The target was a GCN5-related N-acetyltransferase from Alphaproteobacteria.

Target sequence: MEARWLDLTRRTLPGLAQERGWPVTADHCFQRILLDAACGGCWYDHVEGRPAYARADAALLARAVALAEGAITGEVDLHALNRRSIAWRKARR

Starting binder sequence: GKAYSAKELKKLSKELTEAQKDLEVADKKDAEKAKKKILKIFDKILAFLPEELQEKYGKEVKKLVAKASEDLFIVFDKIKEYLKKKAAQ

Computed backbone of the complex, before any changes:
Amino acid sequence: MEARWLDLTRRTLPGLAQERGWPVTADHCFQRILLDAACGGCWYDHVEGRPAYARADAALLARAVALAEGAITGEVDLHALNRRSIAWRKARR
Amino acid sequence: GKAYSAKELKKLSKELTEAQKDLEVADKKDAEKAKKKILKIFDKILAFLPEELQEKYGKEVKKLVAKASEDLFIVFDKIKEYLKKKAAQ
């Protein structure tokens, strides 16, 4: 699961970002968006420490991977998830 | 390295944390600005570090910032912990 997550967030999703018109291109941005969505809030409140993929429980990581796969197929709206992630993080500041 | 007071080390650690938060949510438009802010703060921190750590982190952080990788934030956690320990001396 970790290897799949890293391949998706470091290679596959960044490689699609220009074609799909996504607002972010960097691996850490995809990881933020997808982990926040899987947690329903800023993932820092749900996972203790870094790296998130090694510290998160298997179910959380599986949900984040499924969201990444949905972004590839178009079933998941990364723009909406990004706005939601930013809103949660601004509320925490 | 350069000598900093405990207060200055805590300020640098806080500045790095705030710059990291800005980079974390930066879109494509703001990413380069956020990266430049981080590099300025890191140059100050790098001047403090022992020569061994300057060599270890000097090129690594610049490379990670250019890529804007999550691995950068792991390095920042280690640097913040080091600064915290030195501020407590």

All structures and changes in binding described here were computed, not measured.

## Design 1: E24S

In helix 1 of the binder, Glu24 formed salt bridges with target Arg50 and Arg89, lay against and hydrogen-bonded to Tyr44, and made a backbone hydrogen bond to Arg32. The E24S variant was predicted to bind far less tightly than the starting design. No reliable pose emerged, probably because serine lacked the charge and reach to engage the arginines.

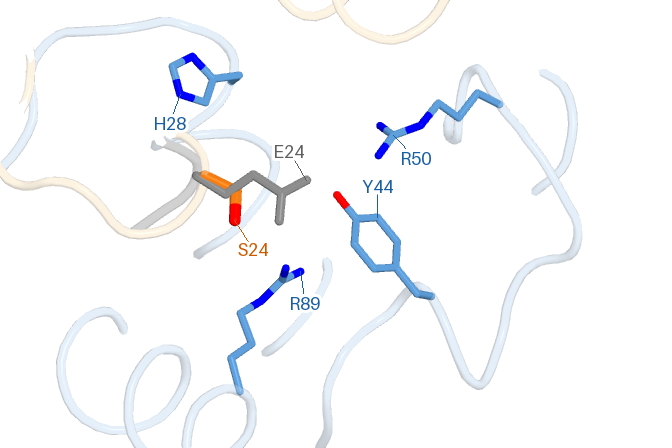
E24S with target His28, Tyr44, Arg50 and Arg89, showing the old side chain in gray, the new one in orange and target residues in blue. The close-ups each come from a single predicted structure, whose polar contacts are dashed; the description keeps to bonds found in a majority of the models.

## Design 2: K21E

Binder Lys21, in helix 1, rested against target Arg93 despite their like charges. The prediction placed K21E about level with the starting design. Glu21 formed a salt bridge with Arg93, but binder Glu18 lost its own, so the replacement may simply have traded one partner for another. It was not kept.

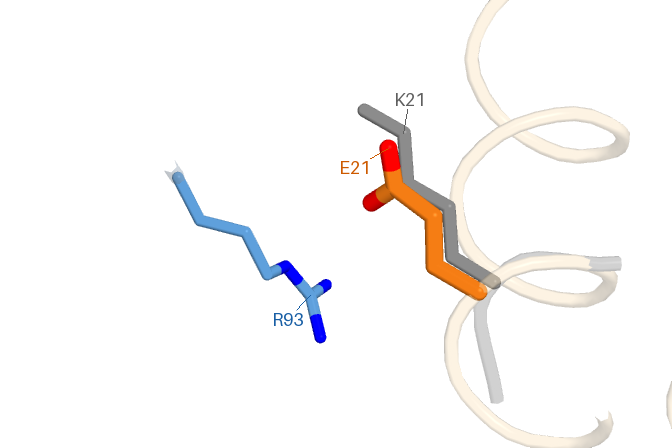
K21E with target Arg93.

## Design 3: A68M

Ala68, in a binder loop, hydrogen-bonded through its backbone to target His28. With A68M, predicted affinity fell below that of the starting design. Methionine lay against target Ala26 and His28 without the hydrogen bond. A long, nonpolar side chain may have been a poor match for this site.

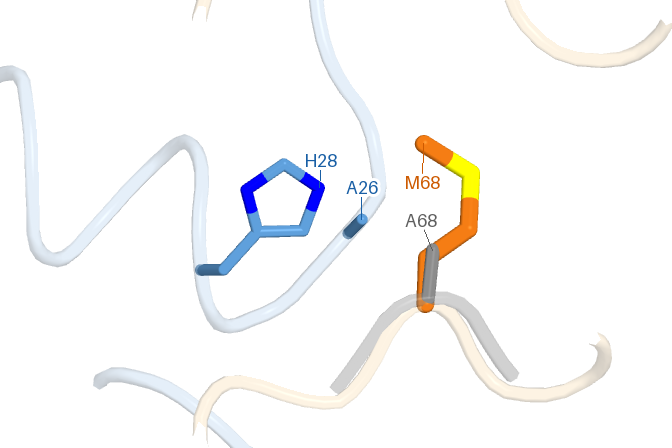
A68M with target Ala26 and His28.

## Design 4: K28L

Binder Lys28, in helix 2, hydrogen-bonded to the backbone of target Trp22, shared a backbone-to-backbone hydrogen bond with Pro23, and touched Pro23 and Thr25. Variant K28L showed a computed loss in affinity relative to the starting design. Leucine contacted target Val24 and Thr25, which apparently did not make up for the loss of both hydrogen bonds.

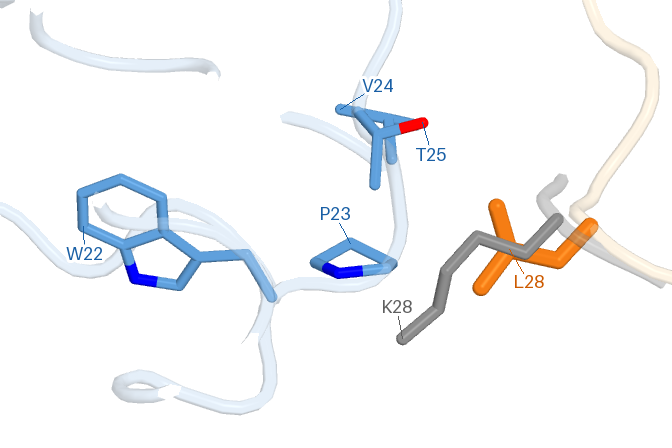
K28L with target Trp22, Pro23, Val24 and Thr25.

## Design 5: V25F

Val25, in binder helix 1, made a nonpolar contact with target Ile86. When V25F was made, the binder was predicted to bind much worse than the starting design. The complex could not be modelled with confidence. The rigid aromatic ring may have been hard to accommodate where valine had fitted.

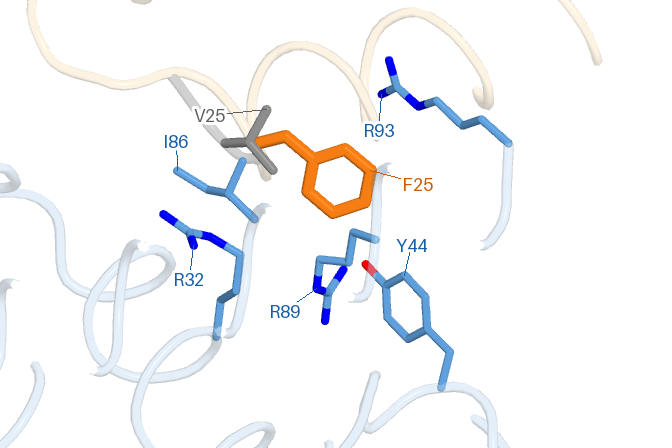
V25F with target Arg32, Tyr44, Ile86, Arg89 and Arg93.

## Design 6: D27R

The binder's Asp27, a loop residue, only grazed target Pro23. The binder bearing D27R greatly underperformed the starting design in the prediction. It had no dependable pose, a result that so slight a contact did not explain. One possibility was that the charge reversal weakened the overall attraction to an arginine-rich target surface.

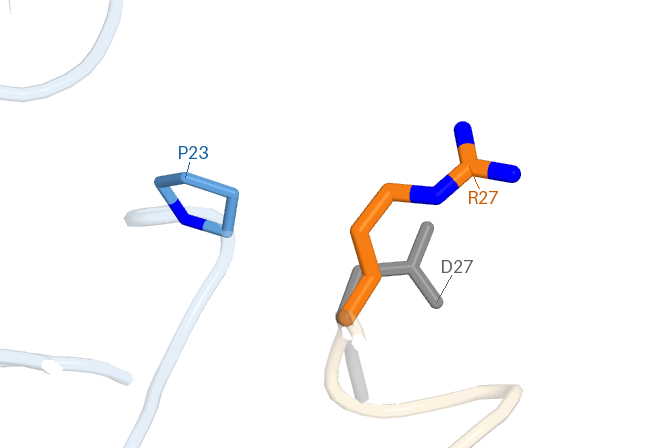
D27R with target Pro23.

## Design 7: E24N

E24N put a shorter, neutral amide in place of binder Glu24, the partner of target Arg32, Tyr44, Arg50 and Arg89. The variant was expected to bind far less tightly than the starting design. Its placement on the target was uncertain. Like serine, asparagine could offer hydrogen bonds but no salt bridges, suggesting that polarity alone was insufficient.

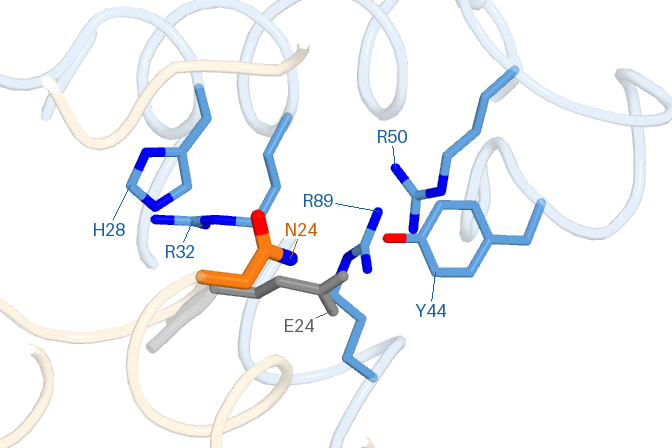
E24N with target His28, Arg32, Tyr44, Arg50 and Arg89.

## Design 8: A68D

A68D introduced an acid at binder Ala68, the loop residue whose backbone bonded to target His28. The prediction ranked it above the starting design. Asp68 sat against target Ala26 and, like methionine, gave up the hydrogen bond, so direct contacts did not explain the gain. Its negative charge may have complemented the basic surface from a distance. A68D was carried forward as the best design so far.

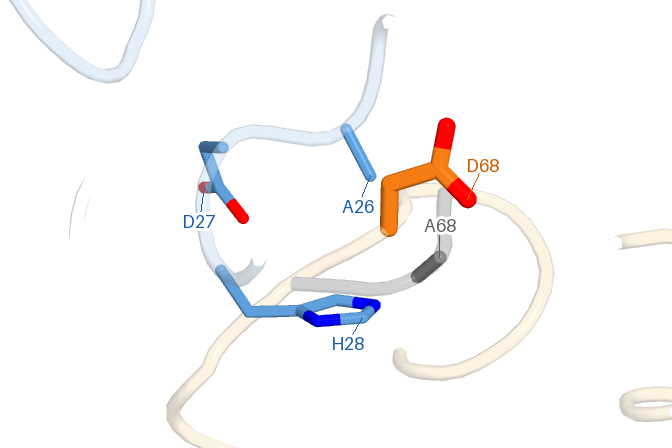
A68D with target Ala26, Asp27 and His28.

## Design 9: L23R

Binder Leu23, in helix 1, leaned on target His28. With L23R added, predicted affinity fell far below that of the best design so far. Arginine scarcely reached His28, and the binder shifted. Its Gln20, Lys21 and Asp68 now met target Arg50, Tyr44 and His28, respectively, while Glu24 lost Tyr44 and Val25 lost Ile86. Exchanging a nonpolar contact for a positive charge probably unseated the helix.

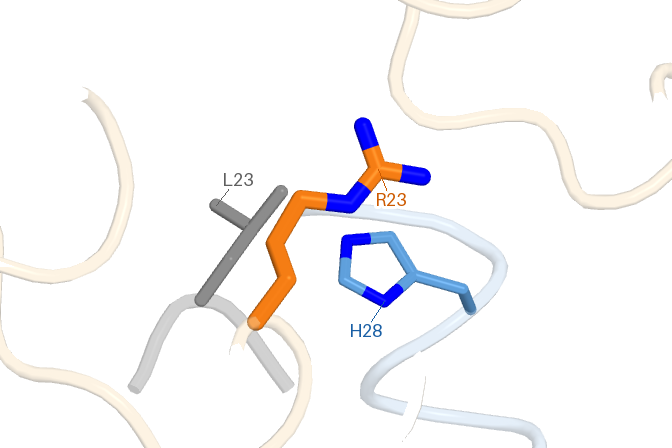
L23R with target His28.

## Design 10: E70K

In the best design so far, Glu70 of binder helix 4 formed a salt bridge with target Arg10, touched His28 and Gln31, hydrogen-bonded to Gln31, and lay near the target's like-charged Asp27. Variant E70K showed a large computed loss in affinity. No credible pose was found. Lysine might have suited target Asp27, but repulsion from nearby arginines probably outweighed any benefit.

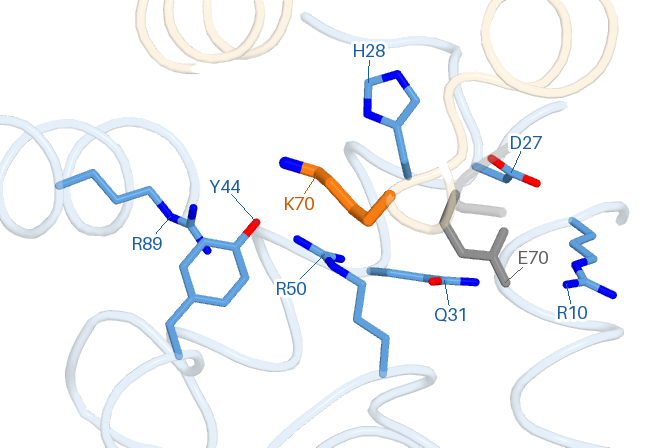
E70K laid onto the earlier design's pose, with target residues including Arg10, Asp27, His28, Gln31 and Arg50.

## Design 11: E24Q

E24Q preserved the length of binder Glu24 while removing the charge that paired with target Arg50 and Arg89. With this replacement, the binder was predicted to bind much worse than the best design so far. Gln24 retained the hydrogen bonds to target Arg32 and Tyr44, but lost both salt bridges and its snug fit against Tyr44. Because the two side chains had nearly the same shape, the comparison pointed to charge as the essential feature.

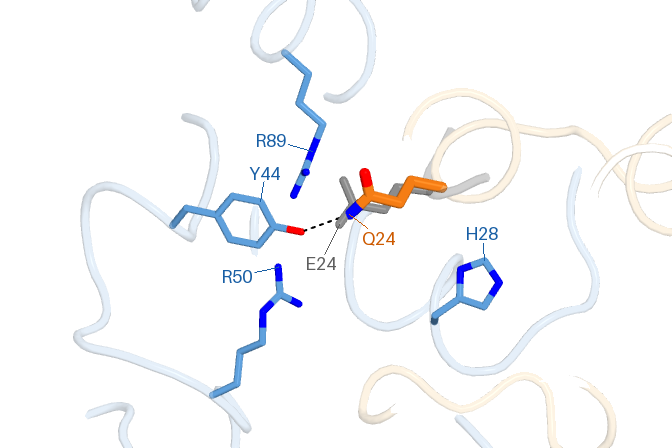
E24Q with target His28, Tyr44, Arg50 and Arg89.

## Design 12: V25F

V25F was next made in the binder carrying Asp68, where Val25 touched target Arg32 and Ile86. The variant was predicted to underperform the best design so far. Phe25 lay against target Arg89 instead, and binder Glu24 lost its salt bridge to that arginine and its packing with target Tyr44. The ring seemed to gain a contact at its neighbor's expense.

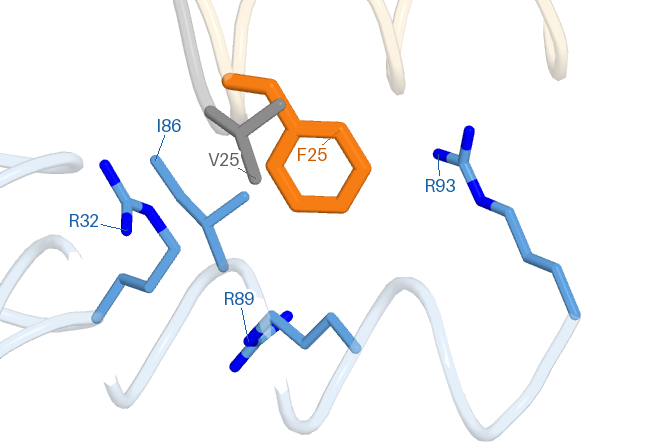
V25F with target Arg32, Ile86, Arg89 and Arg93.

## Design 13: V25P

V25P placed proline in binder helix 1, where Val25 met target Arg32 and Ile86. The variant was expected to bind far less tightly than the best design so far. Modelling gave no trustworthy arrangement. Proline, which lacks a backbone amide hydrogen, may have distorted the helix right beside binder Glu24.

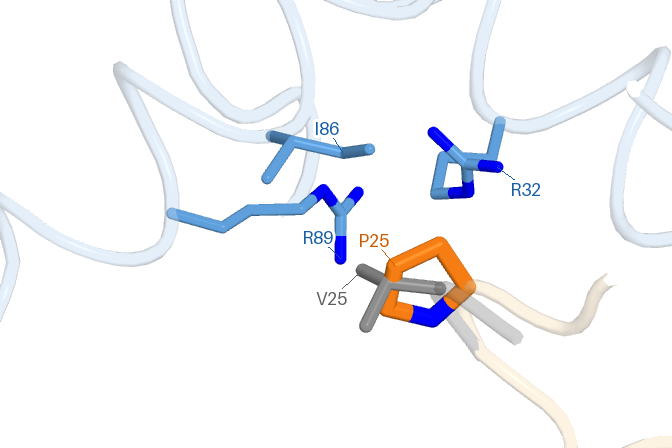
V25P with target Arg32, Ile86 and Arg89.

## Design 14: D77Y

Binder Asp77, in helix 4, formed a salt bridge with target Arg50. The prediction put D77Y far below the best design so far. Tyrosine hydrogen-bonded to the backbone of Arg50 instead, and the binder moved, gaining the same contacts elsewhere as with L23R and again parting Glu24 from target Tyr44 and Val25 from target Ile86. The salt bridge had probably helped to orient the binder.

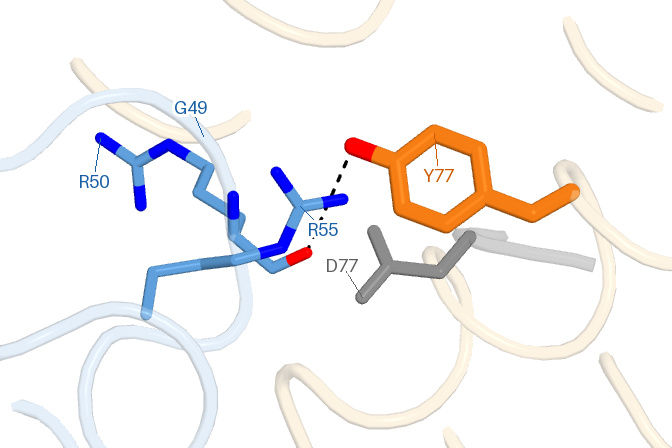
D77Y with target Gly49, Arg50 and Arg55, the old binder laid onto the new pose.

## Design 15: D77L

D77L exchanged the same binder acid, paired with target Arg50, for a nonpolar side chain of similar shape. Predicted affinity dropped far below that of the best design so far. The pose was left unresolved. Since leucine and tyrosine both fared poorly, the missing charge was a likelier cause than aromatic bulk.

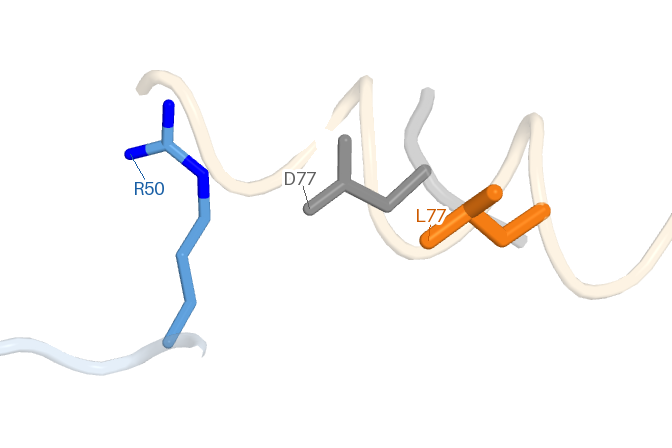
D77L laid onto the earlier design's pose, with target Arg50.

## Design 16: V25E

V25E put a longer, acidic side chain at binder Val25, which contacted target Arg32 and Ile86. The variant showed a computed gain in affinity over the best design so far. Glu25 lay along target Ile86 and Arg89 and formed salt bridges with Lys90 and Arg93, although binder Glu24 no longer packed against target Tyr44. Glutamate's flexible methylene groups apparently preserved the nonpolar contact while its carboxylate reached new partners. A68D+V25E became the best design so far.

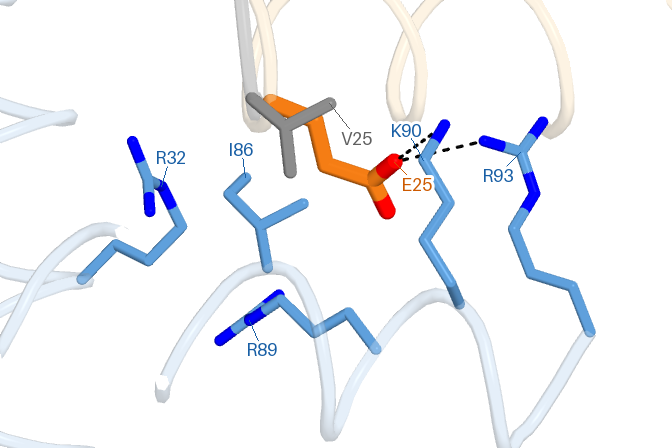
V25E with target Arg32, Ile86, Arg89, Lys90 and Arg93.

## Design 17: K28L

K28L was repeated on A68D+V25E, where binder Lys28 still engaged target Trp22, Pro23 and Thr25. This time the binder was predicted to bind about as well as the best design so far. Leucine lost the bond to Trp22 but kept the Thr25 contact and, unlike in design 4, the backbone bond to Pro23. That surviving bond may have accounted for the difference. Lys28 was retained.

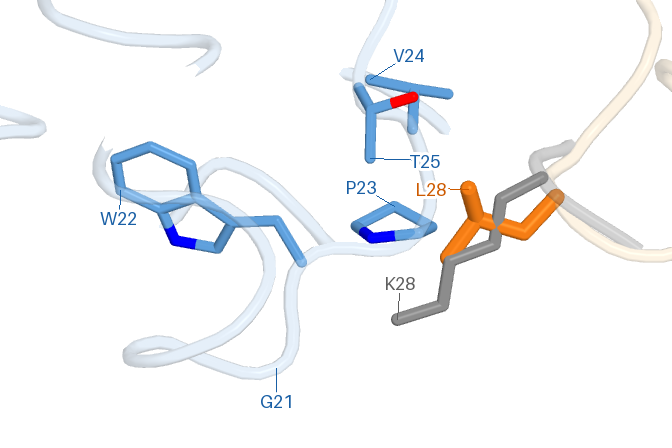
K28L with target Gly21, Trp22, Pro23, Val24 and Thr25.

## Design 18: E70Q

Binder Glu70 now rested on target His28 and Gln31 and formed a salt bridge with Arg50. The binder bearing E70Q performed much like the best design so far in the prediction. Gln70 kept the packing, hydrogen-bonded to Arg50 and added a backbone hydrogen bond to target Asp27. These bonds apparently compensated for the lost charge. The replacement was not carried forward.

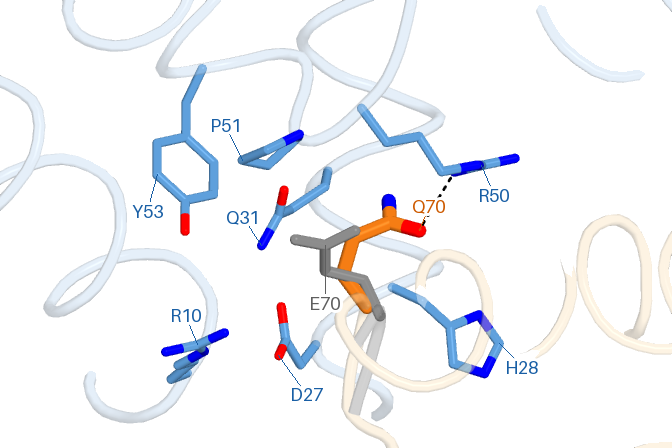
E70Q with target residues including Asp27, His28, Gln31 and Arg50.

## Design 19: E25A

E25A shortened binder Glu25, which touched target Ile86 and Arg89 and paired with Lys90 and Arg93. The variant was expected to bind far less tightly than the best design so far. Alanine only brushed target Arg32 and Ile86, and binder Glu70 switched its salt bridge from target Arg50 to Arg10. Losing packing and charge together at position 25 was the likely cause.

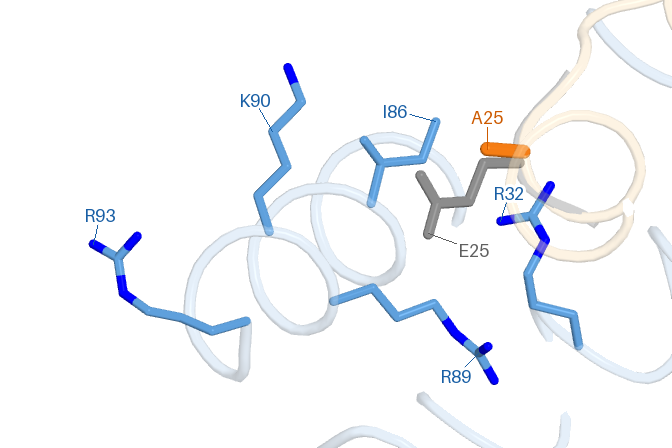
E25A with target Arg32, Ile86, Arg89, Lys90 and Arg93.

## The final design

The best design overall was A68D+V25E, with a confidently modelled interface and far better predicted binding than the starting design.

Final binder sequence: GKAYSAKELKKLSKELTEAQKDLEEADKKDAEKAKKKILKIFDKILAFLPEELQEKYGKEVKKLVAKDSEDLFIVFDKIKEYLKKKAAQ

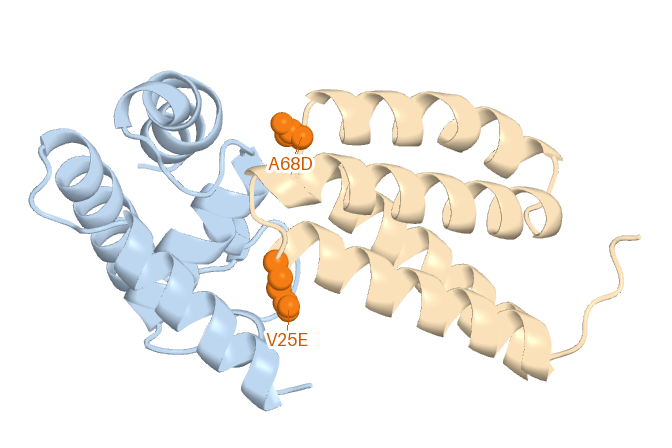
The final complex, with the target in pale blue, the binder in pale orange and the side chains changed by A68D+V25E as orange spheres.

The predictions favored an acidic binder face against this arginine-rich target. Binder positions 24, 25 and 77 carried much of the interface: glutamate at 24 to bridge target Arg50 and Arg89, glutamate at 25 to cover target Ile86 and reach Lys90 and Arg93, and aspartate at 77 to pair with target Arg50. Aspartate was also preferred at loop position 68, and leucine over arginine at 23, beside target His28. Binder Glu18, Asp22 and Asp71 supplied further salt bridges, and Phe73 and Ile74 supplied packing, although none of these was varied.

Other binder positions allowed some freedom. Position 21 accepted lysine or glutamate, 70 accepted glutamate or glutamine, and 28 tolerated leucine when the backbone bond to target Pro23 survived. The predictions argued against introducing positive charge at 23, 27 or 70, removing the acid at 24 or 77, placing methionine at 68, and using phenylalanine, proline or alanine at 25.